An aspartate in a surface loop of the target, a DOT1 domain-containing protein from Myxococcota, lies where two loops of a 114-residue nanobody meet it. Computation is the sole source of the structures and binding effects described here; nothing has been measured.

Target sequence: MDGKPVASAPGSRPGSPERPPADDSLQLRVRRARADIESGALRGDALLQFLLSVPTSERDGWVDALLGFDEPPPDIEDLPRGAVPYLPCGVDEILAMVAEVPLRRDDTFVDLGSGLGRVAILAHLLSGARAQGVEIQEPLVHRARACCAELALPLVSFVHANAADIELDGSVFFLYSPFNGEMLSAVLRRLEDVARRRPIVVCAVDFELHGVPWLRERKTPKVSLTLYDSCVPGVPLR

Starting nanobody, numbered sequentially rather than by an antibody scheme: QVQLVETGGGLVQPGGSLRLSCTASGFTFGKHIITWYRQAPGKQRELVAVIASSGGRTNYTDSVRGRFTISRDNTKNMVYLQMNSLKPEDTAVYYCNVNFRNSWGQGTQVTVSS

Predicted complex (target, then binder):
């Protein structure tokens, strides 16, 4: 029954506050931040400054607490990445992506392989852009939708689907998952169809796209993040 | 061409420590997730640890959590696996790999026996 005073390894359930100011401060800040997100007060630059006030090494855990994702999904052996321990996209990569695209309020942001929804939710909260996550695992979609309902985020949605099998539409597409082979090729073919109708940006974290003639690489100050602008003849550049 | 070369294995008593190294070439190392895998005799290869391209985020399979530490030096194109509190069940050939390519080196043998 120990509400461990130190904000240390057990991030899944901050214990009952006994004496430690850090645990009380964190819980209070998280509750306040959730209320401010629900009301619409903590968005855009305000949210950015708040996140920057959190030490870098704690930023991912703090966001997971904020979104209710501090109990990660169990490892699933049957997925293409099933043997890989869960490793979500880092908050700092998301901050860089929002800044470097730049992601604007009139964009439609699509996270391909959205998991619990960290990327799509933060992209919306930081930019105001409509956001959609596409996720093949139905339990993850349910948790992401519940988070959005609790935080009153009607412009963030999640689709239970294989990204290779649906029509895609949007202006900025995000890839963090290292799915490859036929699935990546199928996704790229669908994104090319979108690019033929409008300019798009493809964001890649922790991997690179090669041999895609309708994309032009754009480097960013964040080494882990590479952007790609579509360049299709007859379509204006973004 | 993509190359990943593992070193640092050896024979150690239970409770001991080893540090494995992986030298990578032939791709843009600093932009990719790197993983350590292991394969024990008669078993399938299993994932041990994963590290994001920046080195700031890591994760581990449950059986090694708290005992193993993955790290990387992007200026040297190297990934490391510090293995502490070694147990006989850690005996395996260890491999590093880049997740988007199915490129396997020879690996390095770790043997933990009393």
């Amino acid at each position: 029954m120990d509400g461990k005073p130190v904000a240390s390894a057990p991030g899944s359930r901050p214990g009952s506050p006994e004496r430690p100011p850090a645990d009380d401060s964190l819980q209070l800040r998280v509750r306040r931040a959730r209320a401010d997100i629900e009301s619409g007060a903590l968005r855009g630059d305000a949210l950015l400054q708040f996140l920057l006030s959190v030490p870098t090494s704690e930023r991912d855990g703090w966001v997971d607490a904020l979104l209710g994702f501090d109990e990660p999904p169990p490892d699933i052996e049957d997925l293409p990445r099933g043997a890989v321990p869960y490793l979500p996209c880092g908050v700092d990569e998301i901050l860089a992506m929002v800044a470097e695209v730049p992601l604007r309020r009139d964009d439609t942001f699509v996270d391909l392989g959205s998991g619990l929804g960290r990327v799509a939710i933060l992209a919306h909260l930081l930019s105001g852009a409509r956001a959609q996550g596409v996720e093949i695992q139905e339990p993850l979609v349910h948790r992401a939708r519940a988070c959005c309902a609790e935080l009153a985020l009607p412009l963030v949605s999640f689709v239970h689907a294989n990204a290779a099998d649906i029509e895609l539409d949007g202006s900025v597409f995000f890839l963090y998952s290292p799915f490859n082979g036929e699935m990546l090729s199928a996704v790229l073919r669908r994104l090319e169809d979108v690019a033929r109708r409008r300019p798009i940006v493809v964001c890649a974290v922790d991997f690179e796209l090669h041999g895609v003639p309708w994309l032009r690489e754009r480097k960013t100050p964040k080494v882990s993040l590479t952007l790609y602008d579509s360049c299709v003849p007859g379509v204006p550049l973004r | 061409q993509v190359q990943l070369v593992e070193t640092g294995g050896g024979l150690v008593q239970p409770g001991g420590s080893l540090r494995l190294s992986c030298t990578a070439s032939g791709f843009t190392f600093g932009k990719h997730i790197i993983t350590w895998y292991r394969q024990a005799p008669g078993k399938q290869r299993e994932l041990v640890a994963v590290i994001a391209s920046s080195g700031g985020r890591t994760n581990y399979t449950d059986s090694v959590r708290g005992r193993f530490t993955i790290s990387r030096d992007n200026t040297k194109n190297m990934v490391y696996l510090q293995m502490n509190s070694l147990k006989p069940e850690d005996t395996a050939v260890y491999y590093c790999n880049v997740n988007f390519r199915n490129s396997w080196g020879q690996g390095t043998q770790v043997t933990v026996s009393s």

That aspartate is Asp206. The binder's CDR1 lies along it and the neighbouring Phe207 and Glu208, while CDR2 touches both Asp206 and a second target loop, from Tyr86 to Pro88. Each round makes substitutions in the running best, initially the starting nanobody.

The first round pairs p.His32Tyr with p.Ile33Leu in CDR1, where His32 rests against the target's Phe207 and Glu208, and Ile33 against Asp206. The predicted verdict is strongly beneficial, and both substitutions enter the running best. Tyr32 keeps the packing and adds hydrogen bonds to the target's Glu208 and His210, while Leu33 gains a backbone-to-backbone hydrogen bond with Asp206. The pose shifts, letting the binder's Asn99 bond to the backbone of Phe179 and its Phe100 lean on His210. The longer reach of tyrosine and the loss of isoleucine's β-branch may both help, but their shares cannot be separated.

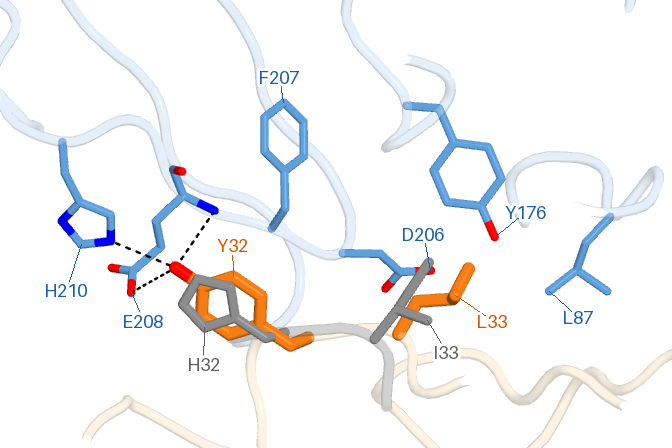
The p.His32Tyr and p.Ile33Leu substitutions beside Asp206, Phe207, Glu208 and His210, with old side chains gray, new ones orange and target residues blue. Only one of the repeated predictions is pictured each time, with dashes for its possible hydrogen bonds; some don't hold up in repeat predictions, and the text doesn't count them.

The next round combines p.Leu33Lys with p.Thr58Leu. Leu33 packs and bonds with the target's Asp206, whereas Thr58, in CDR2, only grazes Leu87. The pair renders the binder far less potent in prediction. Both positions keep their contacts, but the pose shifts, the binder's Asn99 loses its bond, and its Asp62 approaches the target's like-charged Asp75. Lysine forms no salt bridge with Asp206, so its charge may go uncompensated, although either substitution could be responsible.

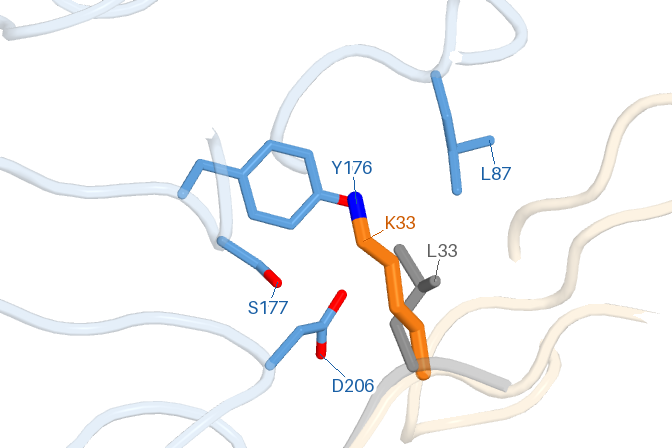
The p.Leu33Lys substitution near the target's Tyr176, Ser177 and Asp206.

In CDR2, p.Asn59Met replaces an amide that hydrogen-bonds to the backbone of the target's Tyr86. This binder is a weaker predicted hit than the running best. Methionine lies against Tyr86 and Leu87 but cannot make that bond, and in the shifted pose the binder's Val50 leaves Leu87. Nonpolar contact seems a poor exchange for a directed polar one here.

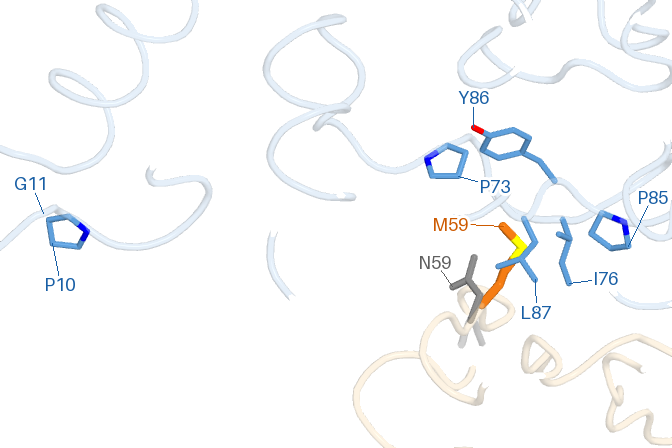
The p.Asn59Met substitution beside the target's Pro85, Tyr86 and Leu87.

With p.Tyr32Gly, the binder gives up the ring that touches the target's Phe207, Glu208 and His210. The computed verdict is strongly detrimental. No reliable binding arrangement emerges. Glycine removes packing and side-chain hydrogen bonds together, and probably loosens CDR1 as well.

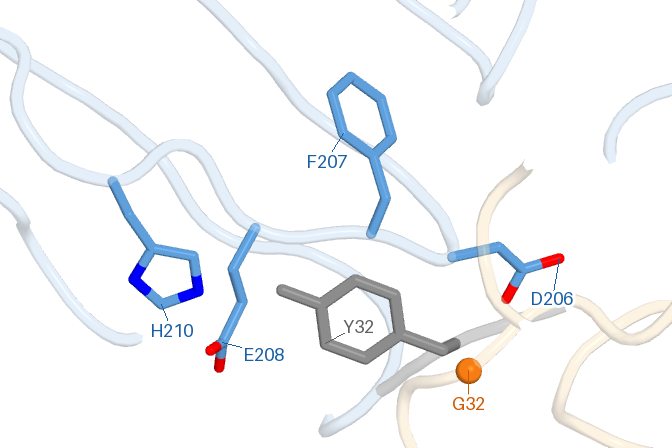
The p.Tyr32Gly substitution near the target's Phe207, Glu208 and His210.

In CDR3, p.Asn99Ser shortens the residue that bonds to the backbone of the target's Phe179. It renders the binder less potent in the model. Serine merely brushes the target's Pro178, the pose moves, and the binder's Phe100 parts from His210. The hydroxyl is probably too short to bridge the gap that the amide spans.

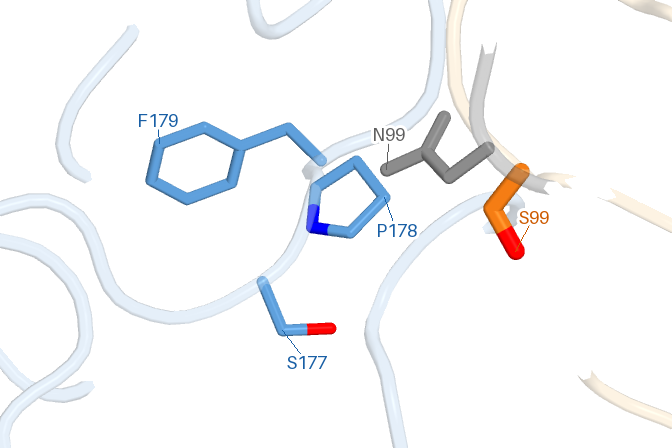
The p.Asn99Ser substitution beside the target's Ser177, Pro178 and Phe179.

Another round joins p.Lys31Thr with p.Tyr32Leu. Lys31 packs against the target's Glu208 and Val223, and hydrogen-bonds to Thr226 and the backbones of Phe207 and Val223; Tyr32 bonds to Glu208 and His210. The variant is predicted to be a much weaker hit than the running best. Thr31 retains only contact with Val223, and Leu32 only with Phe207. As the pose shifts, the binder's Arg57 trades a salt bridge with Glu93 for one with Asp60, and its Asn99 bond disappears. Stripping hydrogen bonds from both CDR1 positions is the likely cost.

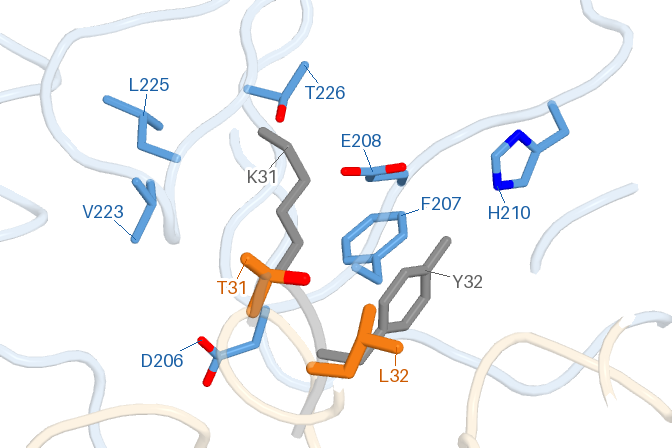
The p.Lys31Thr and p.Tyr32Leu substitutions near the target's Phe207, Glu208, His210, Val223 and Thr226.

The p.Ser53Asn substitution alters a CDR2 residue that hydrogen-bonds to the target's Asp206 through both backbone and side chain. Its predicted effect is strongly detrimental. Asparagine touches Asp206 but makes neither bond, and the binder's Lys31 loses its bonds to Val223 and Thr226. The larger side chain apparently pushes the binder out of register.

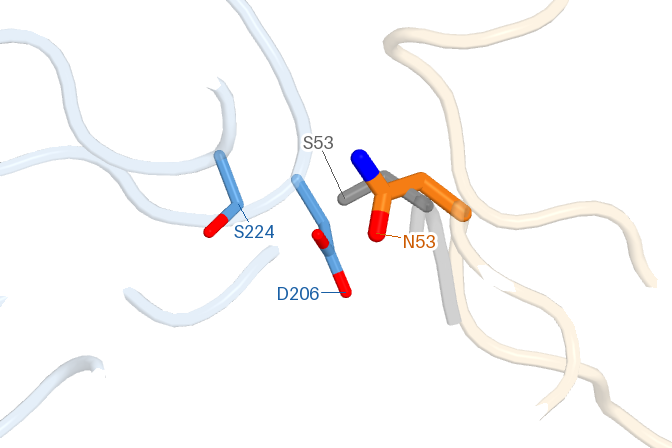
The p.Ser53Asn substitution beside the target's Asp206 and Ser224.

Next come p.Leu33Arg and p.Asn59Tyr, replacing the leucine against the target's Asp206 and the amide bonded to Tyr86. Together they render the binder less potent, by prediction. Arg33 keeps the backbone bond to Asp206, packs against Tyr176 and Ser177, and bonds to the Tyr176 backbone. The binder's Arg57 also gains a salt bridge with Asp60. Tyr59, however, exchanges its hydrogen bond for contact with the target's Pro85, and the binder's Val50 leaves Leu87. These losses echo p.Asn59Met and may outweigh the gains, though the arginine's own effect is unknown.

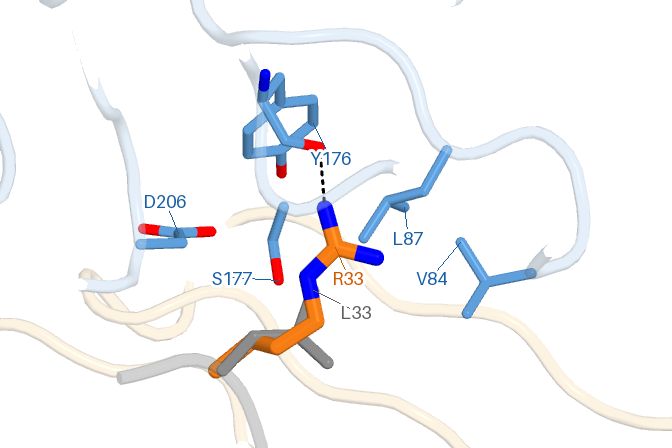
The p.Leu33Arg substitution among the target's Tyr176, Ser177 and Asp206.

At the end of CDR1, p.Thr35Asp changes a residue with no consistent target contact. This binder is a weaker computed hit than the running best. Aspartate makes no lasting contact either, yet the pose shifts and the binder's Asn99 and Phe100 lose Phe179 and His210. The effect looks indirect, perhaps a new charge disturbing the support for CDR3.

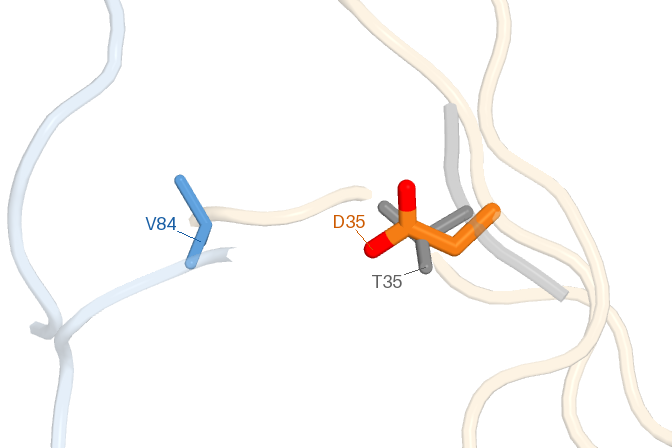
The p.Thr35Asp substitution with the target's Val84.

The p.Ser53Ala substitution removes the hydroxyl that bonds to the target's Asp206. The modelled verdict is beneficial, and Ala53 joins Tyr32 and Leu33 in the running best. Alanine keeps the backbone hydrogen bond and sets its methyl group against Asp206. The hydroxyl's bond is evidently dispensable, perhaps because it does not repay the cost of shedding water in a tight space.

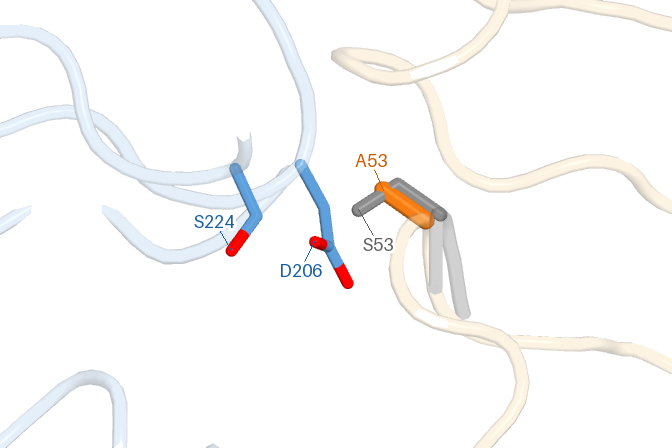
The p.Ser53Ala substitution beside the target's Asp206 and Ser224.

Back in CDR1, p.Tyr32Trp accompanies p.Leu33Pro. Tyr32 engages the target's Phe207, Glu208 and His210, while Leu33 touches Ser177 and bonds backbone to backbone with Asp206. The pair renders the binder far less potent in prediction, and the model finds no convincing pose. Proline lacks a backbone NH and restricts loop shape, while tryptophan is bulkier than tyrosine and has no hydroxyl; either could spoil the fit.

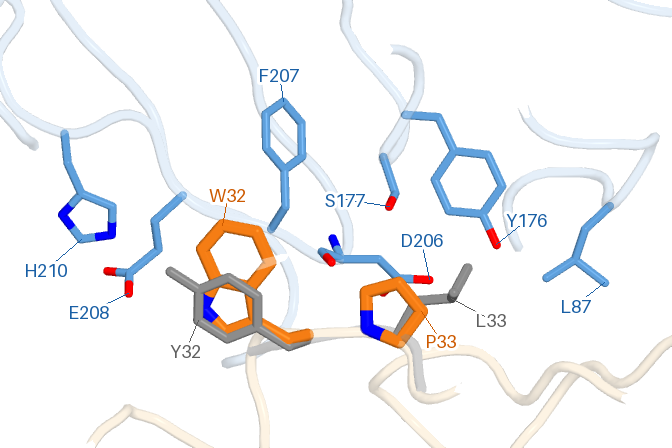
The p.Tyr32Trp and p.Leu33Pro variant laid onto the earlier design's pose, near the target's Asp206, Phe207, Glu208 and His210.

With p.Ala53Lys, a long cationic chain replaces the methyl group against the target's Asp206. The variant is a much weaker predicted hit than the running best, with no dependable pose. Although lysine's charge complements aspartate, there is probably too little room for it where the binder's backbone comes so close.

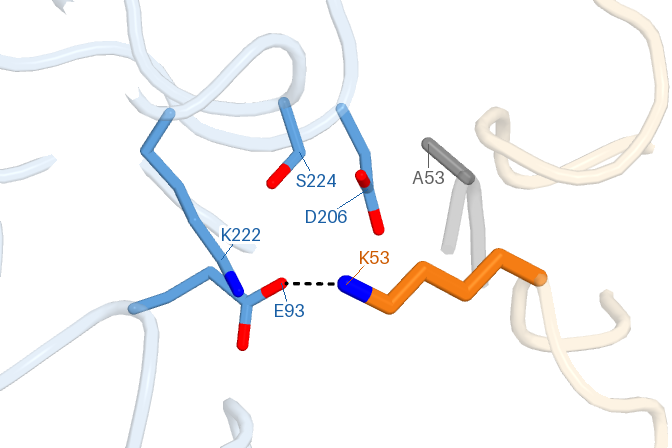
The p.Ala53Lys substitution near the target's Glu93, Asp206, Lys222 and Ser224.

The p.Tyr32Asn substitution puts a small amide in place of the ring that spans the target's Phe207, Glu208 and His210. The computed verdict is strongly detrimental. Asparagine still bonds to Glu208, but the packing and the His210 bond are gone. Polarity alone seems insufficient without the ring's surface and reach.

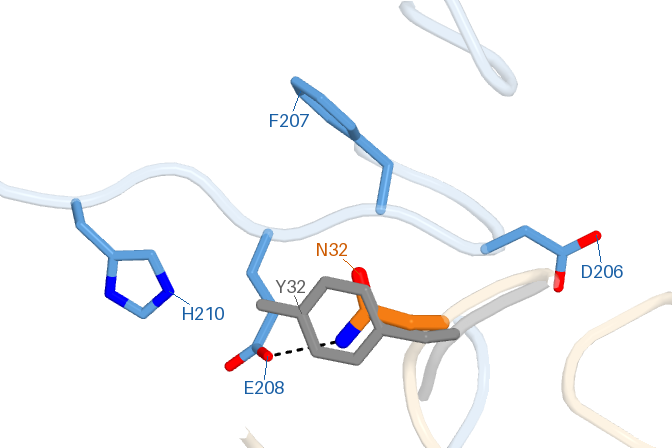
The p.Tyr32Asn substitution beside the target's Phe207, Glu208 and His210.

A further round couples p.Tyr32Arg with p.Ala53Lys, replacing the ring beside the target's Glu208 and the methyl beside Asp206. The combination is predicted to render the binder far less potent, and no credible pose results. Since p.Ala53Lys does this alone, the round shows only that arginine offers no rescue, despite the nearby acids.

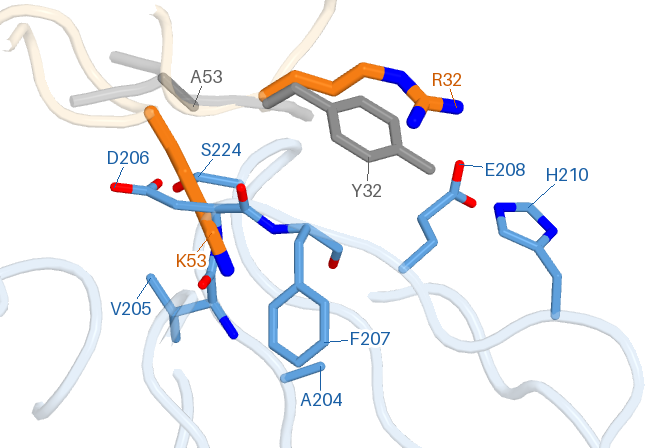
The p.Tyr32Arg and p.Ala53Lys variant laid onto the earlier design's pose, near the target's Asp206, Phe207 and Glu208.

In CDR2, p.Val50Tyr and p.Ala52Met enlarge two residues: Val50 rests on the target's Leu87, and Ala52 skims Leu87, Tyr176 and Asp206. This binder is a much weaker modelled hit than the running best. It docks differently, with Tyr50 against the target's Pro85 and bonded to the Ala83 backbone, and Met52 against Glu77 and Leu79. The original arrangement probably cannot hold the combined bulk.

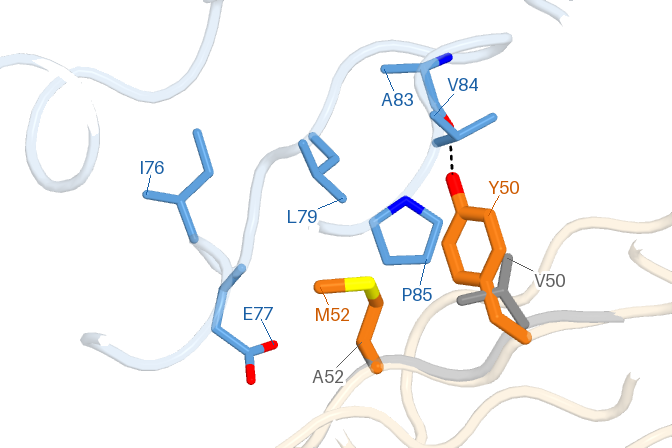
The p.Val50Tyr and p.Ala52Met substitutions, with the old binder laid onto the new pose, near the target's Glu77, Leu79, Ala83 and Pro85.

The p.Ala53Tyr substitution places an aromatic ring where alanine packs and bonds with the target's Asp206. The predicted verdict is strongly detrimental. Tyrosine keeps the backbone bond and reaches the target's Val223, but the pose shifts. The binder's Lys31 gains a salt bridge with Glu208 while losing its backbone bond to Phe207; its Leu33 no longer packs against Asp206, and its Arg57 loses a bond to Pro88. As with asparagine and lysine, size is the likely trouble.

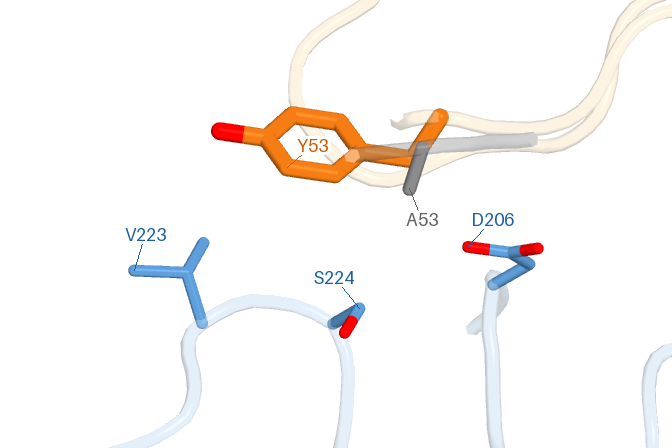
The p.Ala53Tyr substitution beside the target's Asp206, Val223 and Ser224.

In CDR3, p.Asn99Ser returns alongside p.Phe100Ser; Asn99 bonds to the target's Phe179 backbone and Phe100 leans on His210. The pair leaves predicted potency about the same, and the running best is retained. Ser99 only brushes the target's Pro178 and Phe179, while Ser100 settles against Phe207. Because p.Asn99Ser alone is unfavourable, the second serine may compensate, though the contacts do not clearly show how.

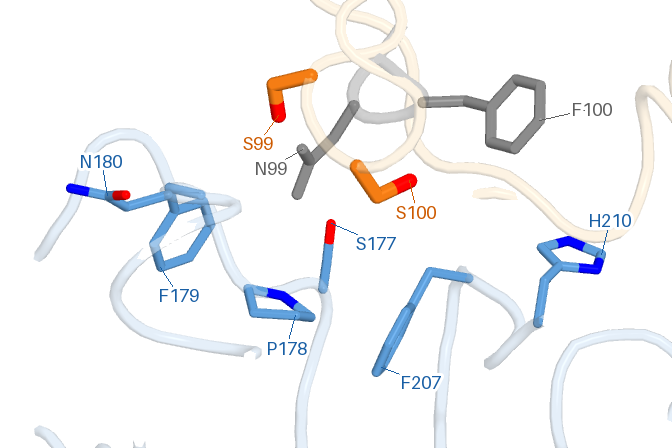
The p.Asn99Ser and p.Phe100Ser substitutions near the target's Pro178, Phe179, Phe207 and His210.

The best design overall carries p.His32Tyr, p.Ile33Leu and p.Ser53Ala. It is predicted to bind far better than the starting nanobody, with a confidently modelled interface.

Final sequence: QVQLVETGGGLVQPGGSLRLSCTASGFTFGKYLITWYRQAPGKQRELVAVIAASGGRTNYTDSVRGRFTISRDNTKNMVYLQMNSLKPEDTAVYYCNVNFRNSWGQGTQVTVSS

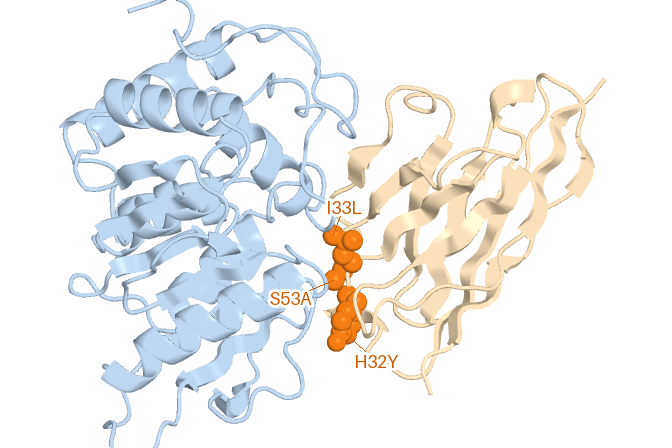
The whole final complex, with the target pale blue, the binder pale orange and side chains that differ from the start as orange spheres.

The predictions favor a binder that fits closely around the target's Asp206, bonding to it through the backbone at binder positions 33 and 53. Leucine serves at 33, and 53 needs a very small side chain, alanine being the best tried. Position 32 favors tyrosine, whose ring packs against the target's Phe207 and Glu208 and whose hydroxyl allows bonds to Glu208 and His210. Beside it, the long side chain of the binder's Lys31 reaches Val223 and Thr226.

Around this core, the binder's Asn59 and Asn99 supply amides for the target backbone at Tyr86 and Phe179, although CDR3 tolerates a paired change to serines. The binder's Leu47 and Val50 provide nonpolar contact with Pro85 and Leu87, and its Arg57 forms salt bridges with Glu93 and Asp206. The predictions disfavor bulk at 53, enlarging 50 and 52 together, losing the ring at 32, a nonpolar replacement at 59 and an acid at 35. Nor do they reward adding positive charge simply because the site is acidic: no variant that does so improves on the running best.